# What the EthD surface asks of a minibinder

Target, the ethyl tert-butyl ether degradation protein EthD from Sphingobium: MKEYVYVVHTRPLPGREDDFNKWYSDEHLADVVALPGFVAAQRYRIADPADPKSPERIYLSTYTMRTDDPQAALDHMHKLVASGEMHVTDAVEVSDAVAHLYEVITPVVTAD

Starting minibinder, the first incumbent: SIILKLKKQKGSVSISEEEFLKEMKEMKENGYVEKITYDEDNNYYIVYLRSNFIGYFEEEEEDEEEDSFLYFLFYDVETQEVSLFVDV

Here is the predicted structure of the unmutated complex.
Amino acid sequence: MKEYVYVVHTRPLPGREDDFNKWYSDEHLADVVALPGFVAAQRYRIADPADPKSPERIYLSTYTMRTDDPQAALDHMHKLVASGEMHVTDAVEVSDAVAHLYEVITPVVTAD
Amino acid sequence: SIILKLKKQKGSVSISEEEFLKEMKEMKENGYVEKITYDEDNNYYIVYLRSNFIGYFEEEEEDEEEDSFLYFLFYDVETQEVSLFVDV
């Protein structure tokens, strides 16, 4: 099996940040890692929102995948979204979301 | 077009498989489709759209900055309905 990370940048709708974060943190990550081919997930936010180079309210989700067919795993997740079996909040800003699939090319390197 | 209807009307739109695939082929030739997958066992398509697909149907799109939207279409061959979703 190969290992991947699926990287998703999203933004809440104006005034919906609490709903967005509650759904993502309390519900969505667990729902995804329960699916075949997903093994871990983590969320991040812009560390310094006052930095003039930082985009406002951009959040990052990473999904570690271990699978022989990462596209099939993603298709399955997207089918569950489309069928309504996987809940997705209405608090997501749709005009500014980005996702990319990356293959892992090194082991984890840690500090001593 | 089907994408314009989906953008302006929430929900799904009815379209035959033949017309759906014809429109997807046109969109792919114009650079708006990243990938199309088909599930033979469950008889549906997923179409992964590039972020610029809005400009394909509205001609008045003025912002040429690449939008990094990740929309996907779900087309159920059995119901002959297509819906638009965002990736999360």

Every structure and binding effect described here is computed; none has been measured.

## The last strand's end and the loop before strand 3

Problem: The binder's Asp87, just after its last strand, hydrogen-bonds to the target's Tyr6 and His78 and packs against both. The mutation is Asp87Ser. Is it predicted to be a gain-of-affinity substitution?

Solution: Yes, the computed affinity improves. Ser87 keeps both hydrogen bonds and its packing on His78, but gives up the packing on Tyr6, and the neighboring Val88 loses the target's Val92. Probably a small neutral side chain serves this polar spot without the cost of burying a charge. Asp87Ser joins the incumbent.

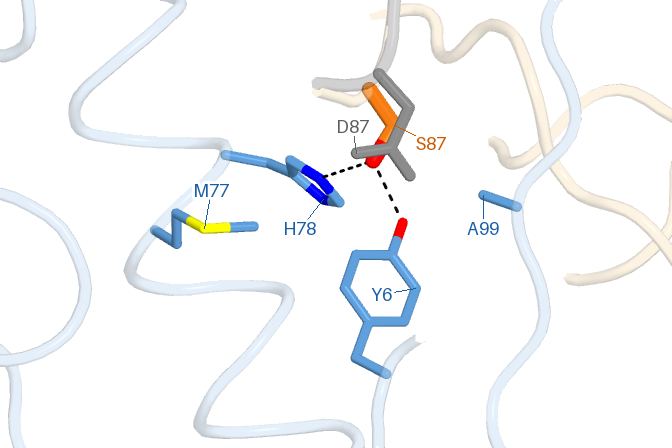
Asp87Ser beside the target's Tyr6, Met77, His78 and Ala99, with the old side chain in gray, the new one in orange and the target's residues in blue. Here and below, any dashes link polar atoms that lie close in one sampled model; a bond that most other predictions lack is treated as absent in the text.

Problem: This round pairs Phe69Ile with Val88His. Phe69, in the loop before strand 3, only grazes the target's Ala99. The binder's Val88 packs on the target's Trp23, His28 and Val88, while its backbone hydrogen-bonds to Tyr24, His28 and Tyr63. Is binding predicted to be tighter or looser afterwards?

Solution: Neither, really; the prediction is about level. Ile69 makes no steady contact. His88 keeps its packing and adds Val92, but the backbone bond to His28 goes. Gain and loss may simply offset, though the pair cannot be separated. The incumbent stays.

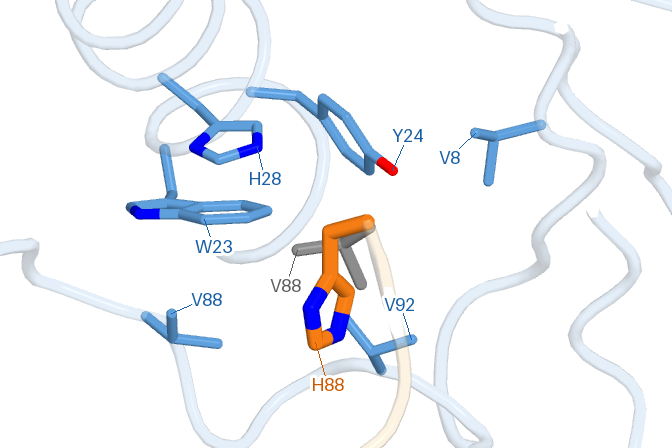
Val88His beside the target's Val8, Trp23, Tyr24, His28, Val88 and Val92.

Problem: Two aromatic residues are exchanged for other aromatics, Tyr44Trp and Phe69Tyr. Tyr44, on strand 2, packs on the target's Lys79; Phe69 still just brushes Ala99. Judge the double variant: does predicted binding to the target drop?

Solution: Yes, it is predicted to drop. Yet Trp44 still covers Lys79, and Tyr69 gains a hydrogen bond to Gln71 and a backbone-to-backbone one with Ala99. The listed contacts therefore do not explain the loss, and neither mutation can be blamed alone. The incumbent is unchanged.

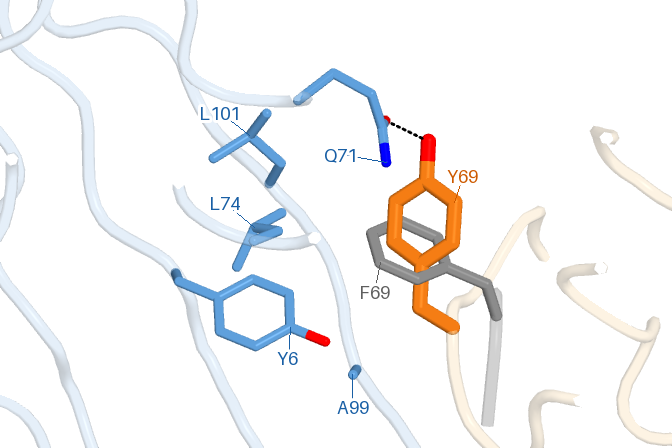
Phe69Tyr beside the target's Tyr6, Gln71, Leu74, Ala99 and Leu101.

## The strands facing Gln71, Asp75 and Lys79

Problem: Four mutations arrive together: Thr37Lys, Asp41Glu, Tyr71Phe and Glu81Lys. Thr37 packs on the target's Gln71 and Asp75 and hydrogen-bonds to Asp75. Tyr71 packs on Val94, and its side chain bonds to that residue's backbone. Asp41 and Glu81 touch nothing steadily. Does the model make this binder less sticky toward the target?

Solution: No, about equally sticky, by prediction. Lys37 forms a salt bridge with Asp75, as opposite charges should. Phe71 keeps its packing but, lacking a hydroxyl, loses the hydrogen bond, and Lys35 no longer packs on Gln71. These changes may cancel out. The incumbent stands.

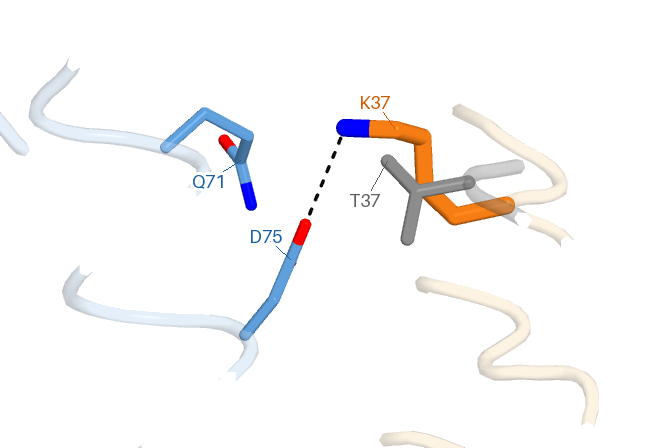
Thr37Lys beside the target's Gln71 and Asp75.

Problem: Lys35, on strand 1, both packs on the target's Gln71 and hydrogen-bonds to it. The single mutation is Lys35Arg, which keeps the positive charge. In what direction, if any, is it expected to move binding?

Solution: Downward, according to the model. Arg35 still packs on Gln71 but no longer hydrogen-bonds to it, and Thr37 and Tyr48 also lose their contacts with that residue. The likely reason is size: the bulkier arginine seems to disturb a shared arrangement around Gln71. The incumbent keeps its lysine.

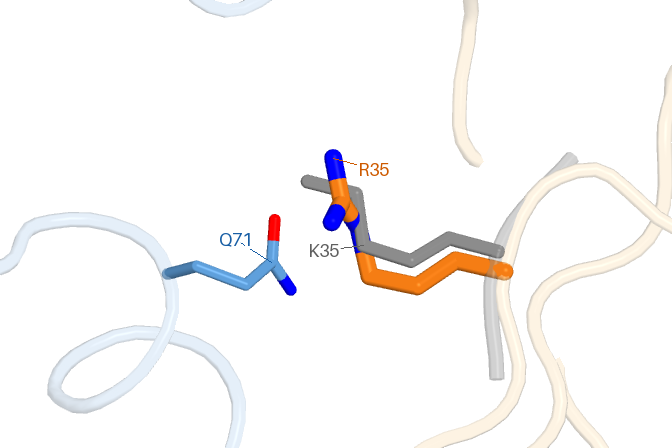
Lys35Arg beside the target's Gln71.

Problem: Ile46Ala and Phe85Asp are tried together. Ile46, on strand 2, packs on the target's Asp75; Phe85, on strand 4, packs on Val81 and Ala82. Does this variant bind the target more tightly than the incumbent does, by prediction?

Solution: No, far less tightly, and the model no longer settles on a reliable placement, so there are no new contacts to read. A plausible cause is that alanine offers little surface, while aspartate sets a charge against nonpolar Val81 and Ala82. How the damage divides between them is unknown. Neither is carried forward.

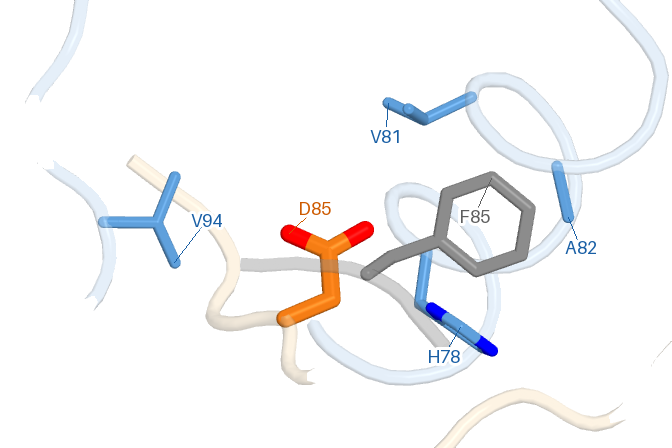
Phe85Asp beside the target's His78, Val81, Ala82 and Val94.

Problem: Thr37Asn comes with Ser68His. Thr37 packs on Gln71 and Asp75 and hydrogen-bonds to Asp75; Ser68, in the loop before strand 3, packs on the target's Val98. Is the pair a gain-of-affinity change in the model?

Solution: No, it reduces the predicted affinity. Asn37 keeps the hydrogen bond to Asp75 but not the packing, His68 merely skims Ala99, and Tyr48 loses its bond to Gln71. Polarity alone may not replace the lost packing, though the two mutations remain entangled. The incumbent holds.

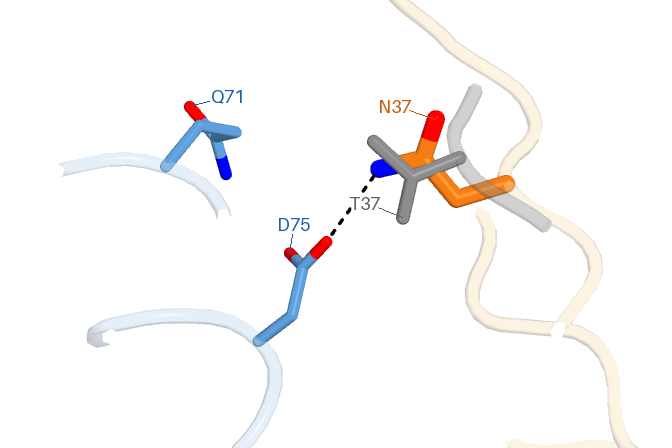
Thr37Asn beside the target's Gln71 and Asp75.

Problem: Two strand 2 tyrosines change, in Tyr44Glu and Tyr48Leu. Tyr44 packs on the target's Lys79. Tyr48 hydrogen-bonds to Gln71, Asp75 and His78, and also packs on His78. Is the computed binding tighter or looser after the swap?

Solution: Much looser, with no dependable placement left to inspect. Leucine has no side-chain group for hydrogen bonding, so Tyr48's polar contacts could not survive, which may be much of the trouble. The round does not prove it, because Tyr44 changes too. The incumbent remains.

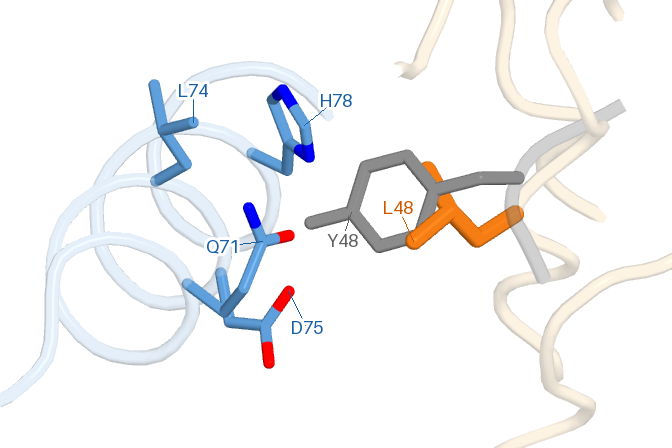
Tyr48Leu beside the target's Gln71, Leu74, Asp75 and His78.

## The last strand and the binder's final residue

Problem: Glu66Asn, Leu70Met and Val86Phe are combined. Glu66, in a loop, has no steady contact; Leu70, in the same loop, packs on the target's Ala97; Val86, on strand 4, packs on Val94. Judge the variant: does predicted binding drop?

Solution: No, it is predicted to climb. Phe86 now packs on the target's Val88, Val92 and Val94, Met70 stays on Ala97, and Asn66 lightly touches His100. A larger nonpolar side chain among valines is a reasonable explanation, but the three mutations share the credit. All three enter the incumbent.

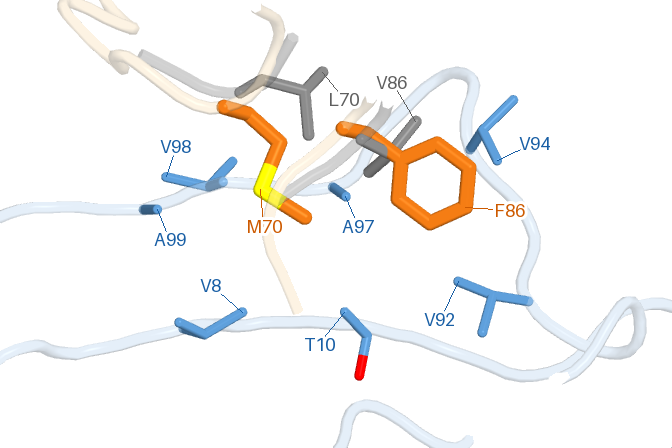
Leu70Met and Val86Phe beside the target's Val8, Thr10, Val92, Val94, Ala97, Val98 and Ala99.

Problem: The binder's last residue changes alone, in Val88Thr. Val88 packs on the target's Trp23, His28 and Val88, and its backbone bonds to Tyr24, His28 and Tyr63. Does the model find this variant less sticky toward the target?

Solution: No, about equally sticky, as predicted. Thr88 keeps all three backbone bonds and adds a side-chain one to His28, but drops its packing on the target's Val88. The new polar contact may roughly pay for the lost nonpolar one. The incumbent keeps valine.

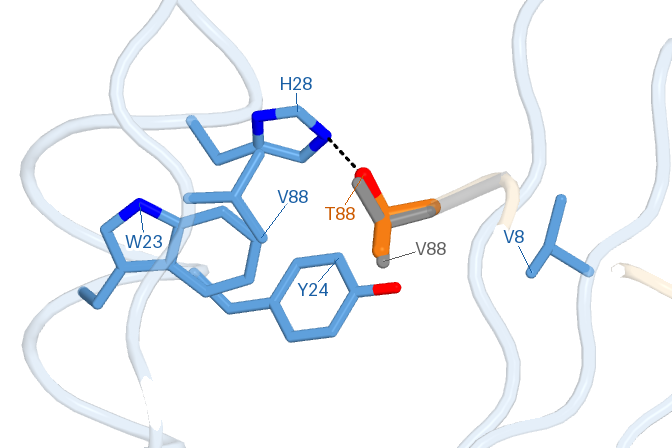
Val88Thr beside the target's Val8, Trp23, Tyr24, His28 and Val88.

Problem: Asn42Glu and Phe85His are made together. Asn42, in the loop before strand 2, has no steady contact, and Phe85 packs on the target's Ala82. In what direction, if any, should they move binding?

Solution: Upward, by prediction. Glu42 forms a salt bridge with the target's Lys79, and His85 still packs on Ala82. The new pairing of opposite charges is the likelier source of the gain, but no variant isolates it. Both mutations join the incumbent.

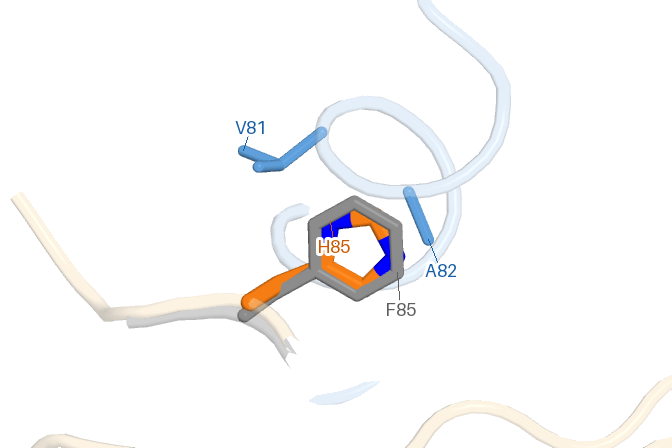
Phe85His beside the target's Val81 and Ala82.

Problem: Leu21Ile, Thr37Lys and Ile46Leu form the next set. Leu21 sits on a helix without steady target contact; Thr37 packs on Gln71 and Asp75 and bonds to Asp75; Ile46 packs on Asp75. Is the variant predicted to bind more tightly than the incumbent?

Solution: No, just about as tightly. Lys37 again makes a salt bridge with Asp75, and Leu46 packs there as isoleucine did. Against that, Tyr48 loses Gln71, Phe72 loses Val81 and Phe74 loses Lys79. The added charge pairing may offset those losses. The incumbent is kept.

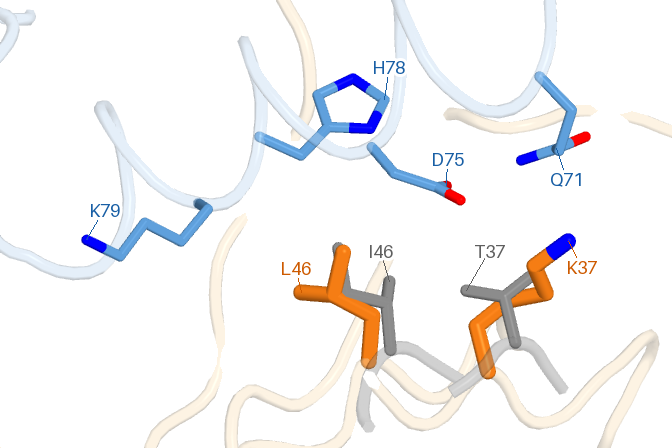
Thr37Lys and Ile46Leu beside the target's Gln71, Asp75, His78 and Lys79.

Problem: Four mutations land at once: Tyr71Phe, Phe74Lys, Phe86Met and Val88Ala. Tyr71 packs on Val94, Phe74 on Lys79 and Ala82, and Phe86 on the target's three valines, 88, 92 and 94. The binder's Val88 holds Trp23, His28 and the target's Val88, with backbone bonds to Tyr24, His28 and Tyr63. Is this a predicted gain in affinity?

Solution: No, the computed affinity falls heavily, and no trustworthy placement remains. One plausible contributor is Lys74, which would bring a positive charge toward the target's Lys79. With four changes at once, none can be singled out. The incumbent is untouched.

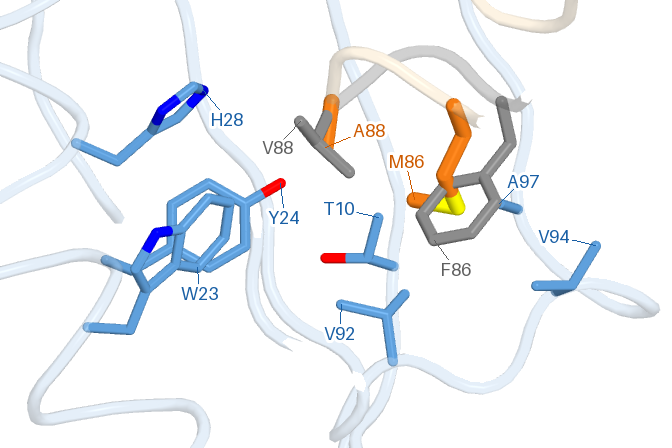
Val88Ala and Phe86Met beside the target's Thr10, Trp23, Tyr24, His28, Val92, Val94 and Ala97.

## The middle strands and their neighboring loops

Problem: Phe72, on strand 3, packs on the target's His78 and Val81. The lone mutation is Phe72Asn. Is predicted binding tighter or looser?

Solution: Much looser. Asn72 still packs on His78 but not on Val81. Tyr48 loses its bond to His78, Ser87 its bond to Tyr6, and Phe86 trades the target's Val88 for Ala97. A small polar side chain probably cannot fill the place of a large aromatic one. Phenylalanine stays in the incumbent.

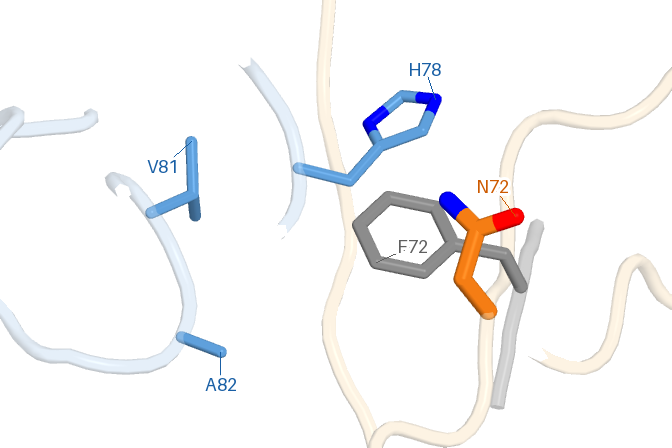
Phe72Asn beside the target's His78, Val81 and Ala82.

Problem: Ile46Asp, Tyr48Asn, Ser68Gln and Met70Gln are made together. Ile46 packs on Asp75; Tyr48 bonds to Gln71, Asp75 and His78 and packs on His78; Ser68 packs on His100; Met70 packs on Ala97 and Val98. Judge the variant: does its modeled binding drop?

Solution: Yes, it drops a long way, and the predicted placement is lost. Asp46 would put a negative charge near the target's own Asp75, a likely source of repulsion. The other three changes could matter as much. None is kept.

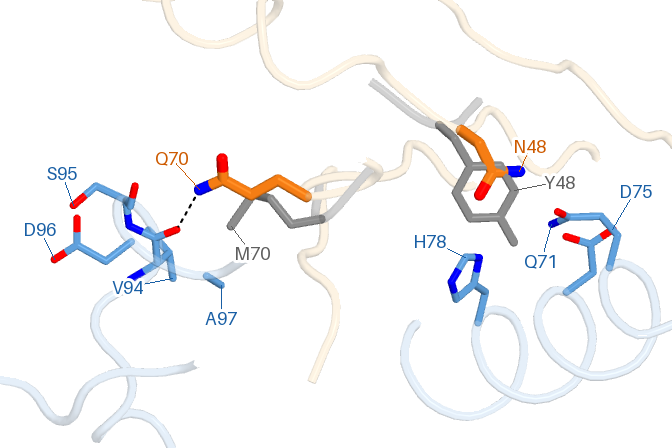
Met70Gln and Tyr48Asn beside the target's Gln71, Asp75, His78, Val94, Ser95, Asp96 and Ala97.

Problem: Tyr48Phe removes a single hydroxyl group. Tyr48 hydrogen-bonds to the target's Gln71, Asp75 and His78 and packs on His78. Does the model call the result less sticky toward the target?

Solution: Yes, far less sticky, again without a reliable placement. Phenylalanine keeps the ring but cannot make the side-chain hydrogen bonds. Because nothing else changes, this round points to the hydroxyl itself as the feature that matters. The incumbent keeps tyrosine.

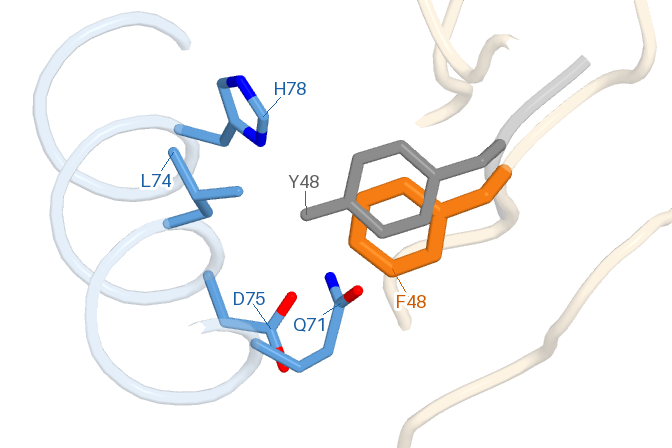
Tyr48Phe beside the target's Gln71, Leu74, Asp75 and His78.

Problem: Ile46Leu, Glu61Asp, Asp67Ser and Phe86Ile are combined. Ile46 packs on Asp75, Glu61 touches nothing steadily, Asp67 barely reaches His100, and Phe86 packs on the target's Val88, Val92 and Val94. In what direction is binding predicted to move?

Solution: Upward. Leu46 still packs on Asp75, and Ile86 keeps Val92 and Val94 but not Val88. Ser67 makes faint contact with Ala99 and His100; Asp61 makes none. Elsewhere, Phe69 now packs on Gln71, Leu74 and Leu101, while Tyr48 loses Gln71, Phe72 loses Val81 and Phe74 loses Lys79. Phe69's added nonpolar contact may outweigh those losses, but no single mutation earns the credit. All four enter the incumbent.

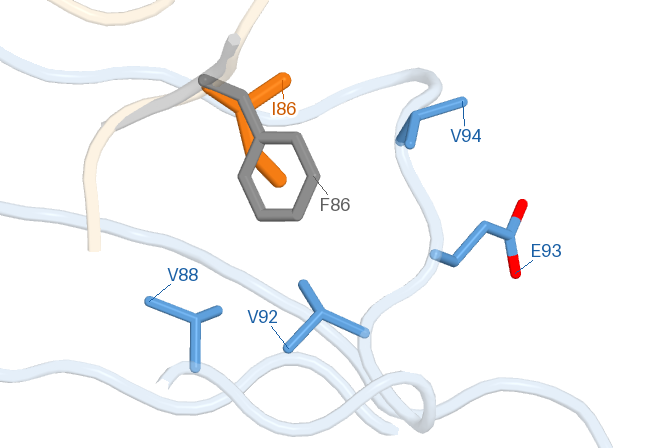
Phe86Ile beside the target's Val88, Val92, Glu93 and Val94.

Problem: Asn66, in the loop before strand 3, now has no steady target contact. The mutation is Asn66Asp. Does the variant bind more tightly than the incumbent, by prediction?

Solution: No, less tightly. Asp66 touches nothing either, but Thr37 loses its packing on Gln71, and Phe69 loses Gln71 and Leu74. The mutation adds a negative charge, yet the contacts do not show how that reaches those residues. Asparagine stays.

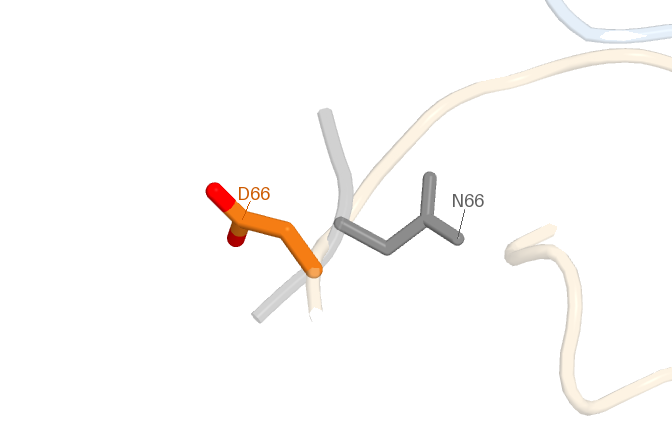
Asn66Asp, with no target residue close enough to be drawn.

## The finished interface

The final incumbent, predicted to bind far better than the starting design, is the one carrying Ile46Leu, Glu61Asp, Asp67Ser and Phe86Ile on top of the earlier accepted mutations: SIILKLKKQKGSVSISEEEFLKEMKEMKENGYVEKITYDEDENYYLVYLRSNFIGYFEEEDEDEENSSFMYFLFYDVETQEVSLHISV

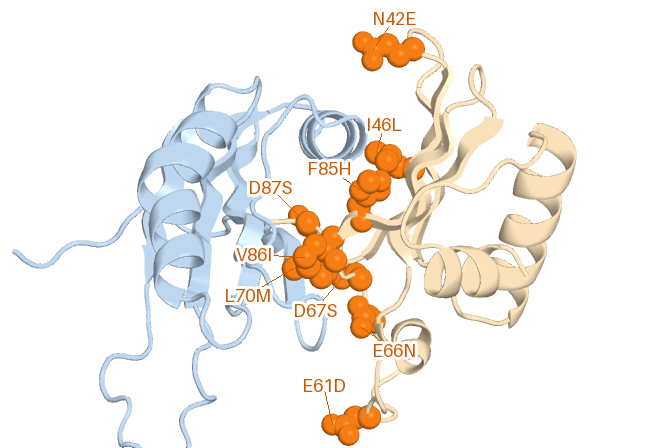
The whole final complex, with the target in pale blue, the binder in pale orange and the side chains that differ from the start as orange spheres.

## What EthD wants from a binder

The predictions favor, above all, a tyrosine at binder position 48, its hydroxyl facing the target's Asp75 and His78. Phenylalanine alone there is enough to ruin the modeled binding. Position 72 wants a large aromatic; asparagine alone costs a great deal. Lysine at 35 is preferred to arginine beside Gln71.

Around Asp75, threonine at 37 works, and lysine appears in two sets that hold level. Leucine or isoleucine suits 46, whereas alanine and aspartate occur only in failed combinations. Near Lys79, glutamate at 42 looks helpful, though it arrived with histidine at 85, which still packs on Ala82.

Position 86 belongs among the target's valines and favors a nonpolar side chain: phenylalanine and then isoleucine came in with improving sets. Methionine at 70 and phenylalanine at 69 fit the nonpolar surface nearby, with less certainty. At 87, a small neutral serine is favored over aspartate. The last residue, 88, tolerates valine or threonine, perhaps because its backbone does much of the bonding.

What to avoid is a charge placed against nonpolar surface or near a like charge, and polar replacements for large buried side chains. Even away from direct contact, aspartate at 66 is predicted to do worse than asparagine. One untested concern remains in the final design: the binder's Glu60 lies close to the target's Asp96, where a neutral residue would be a sensible next thing to try.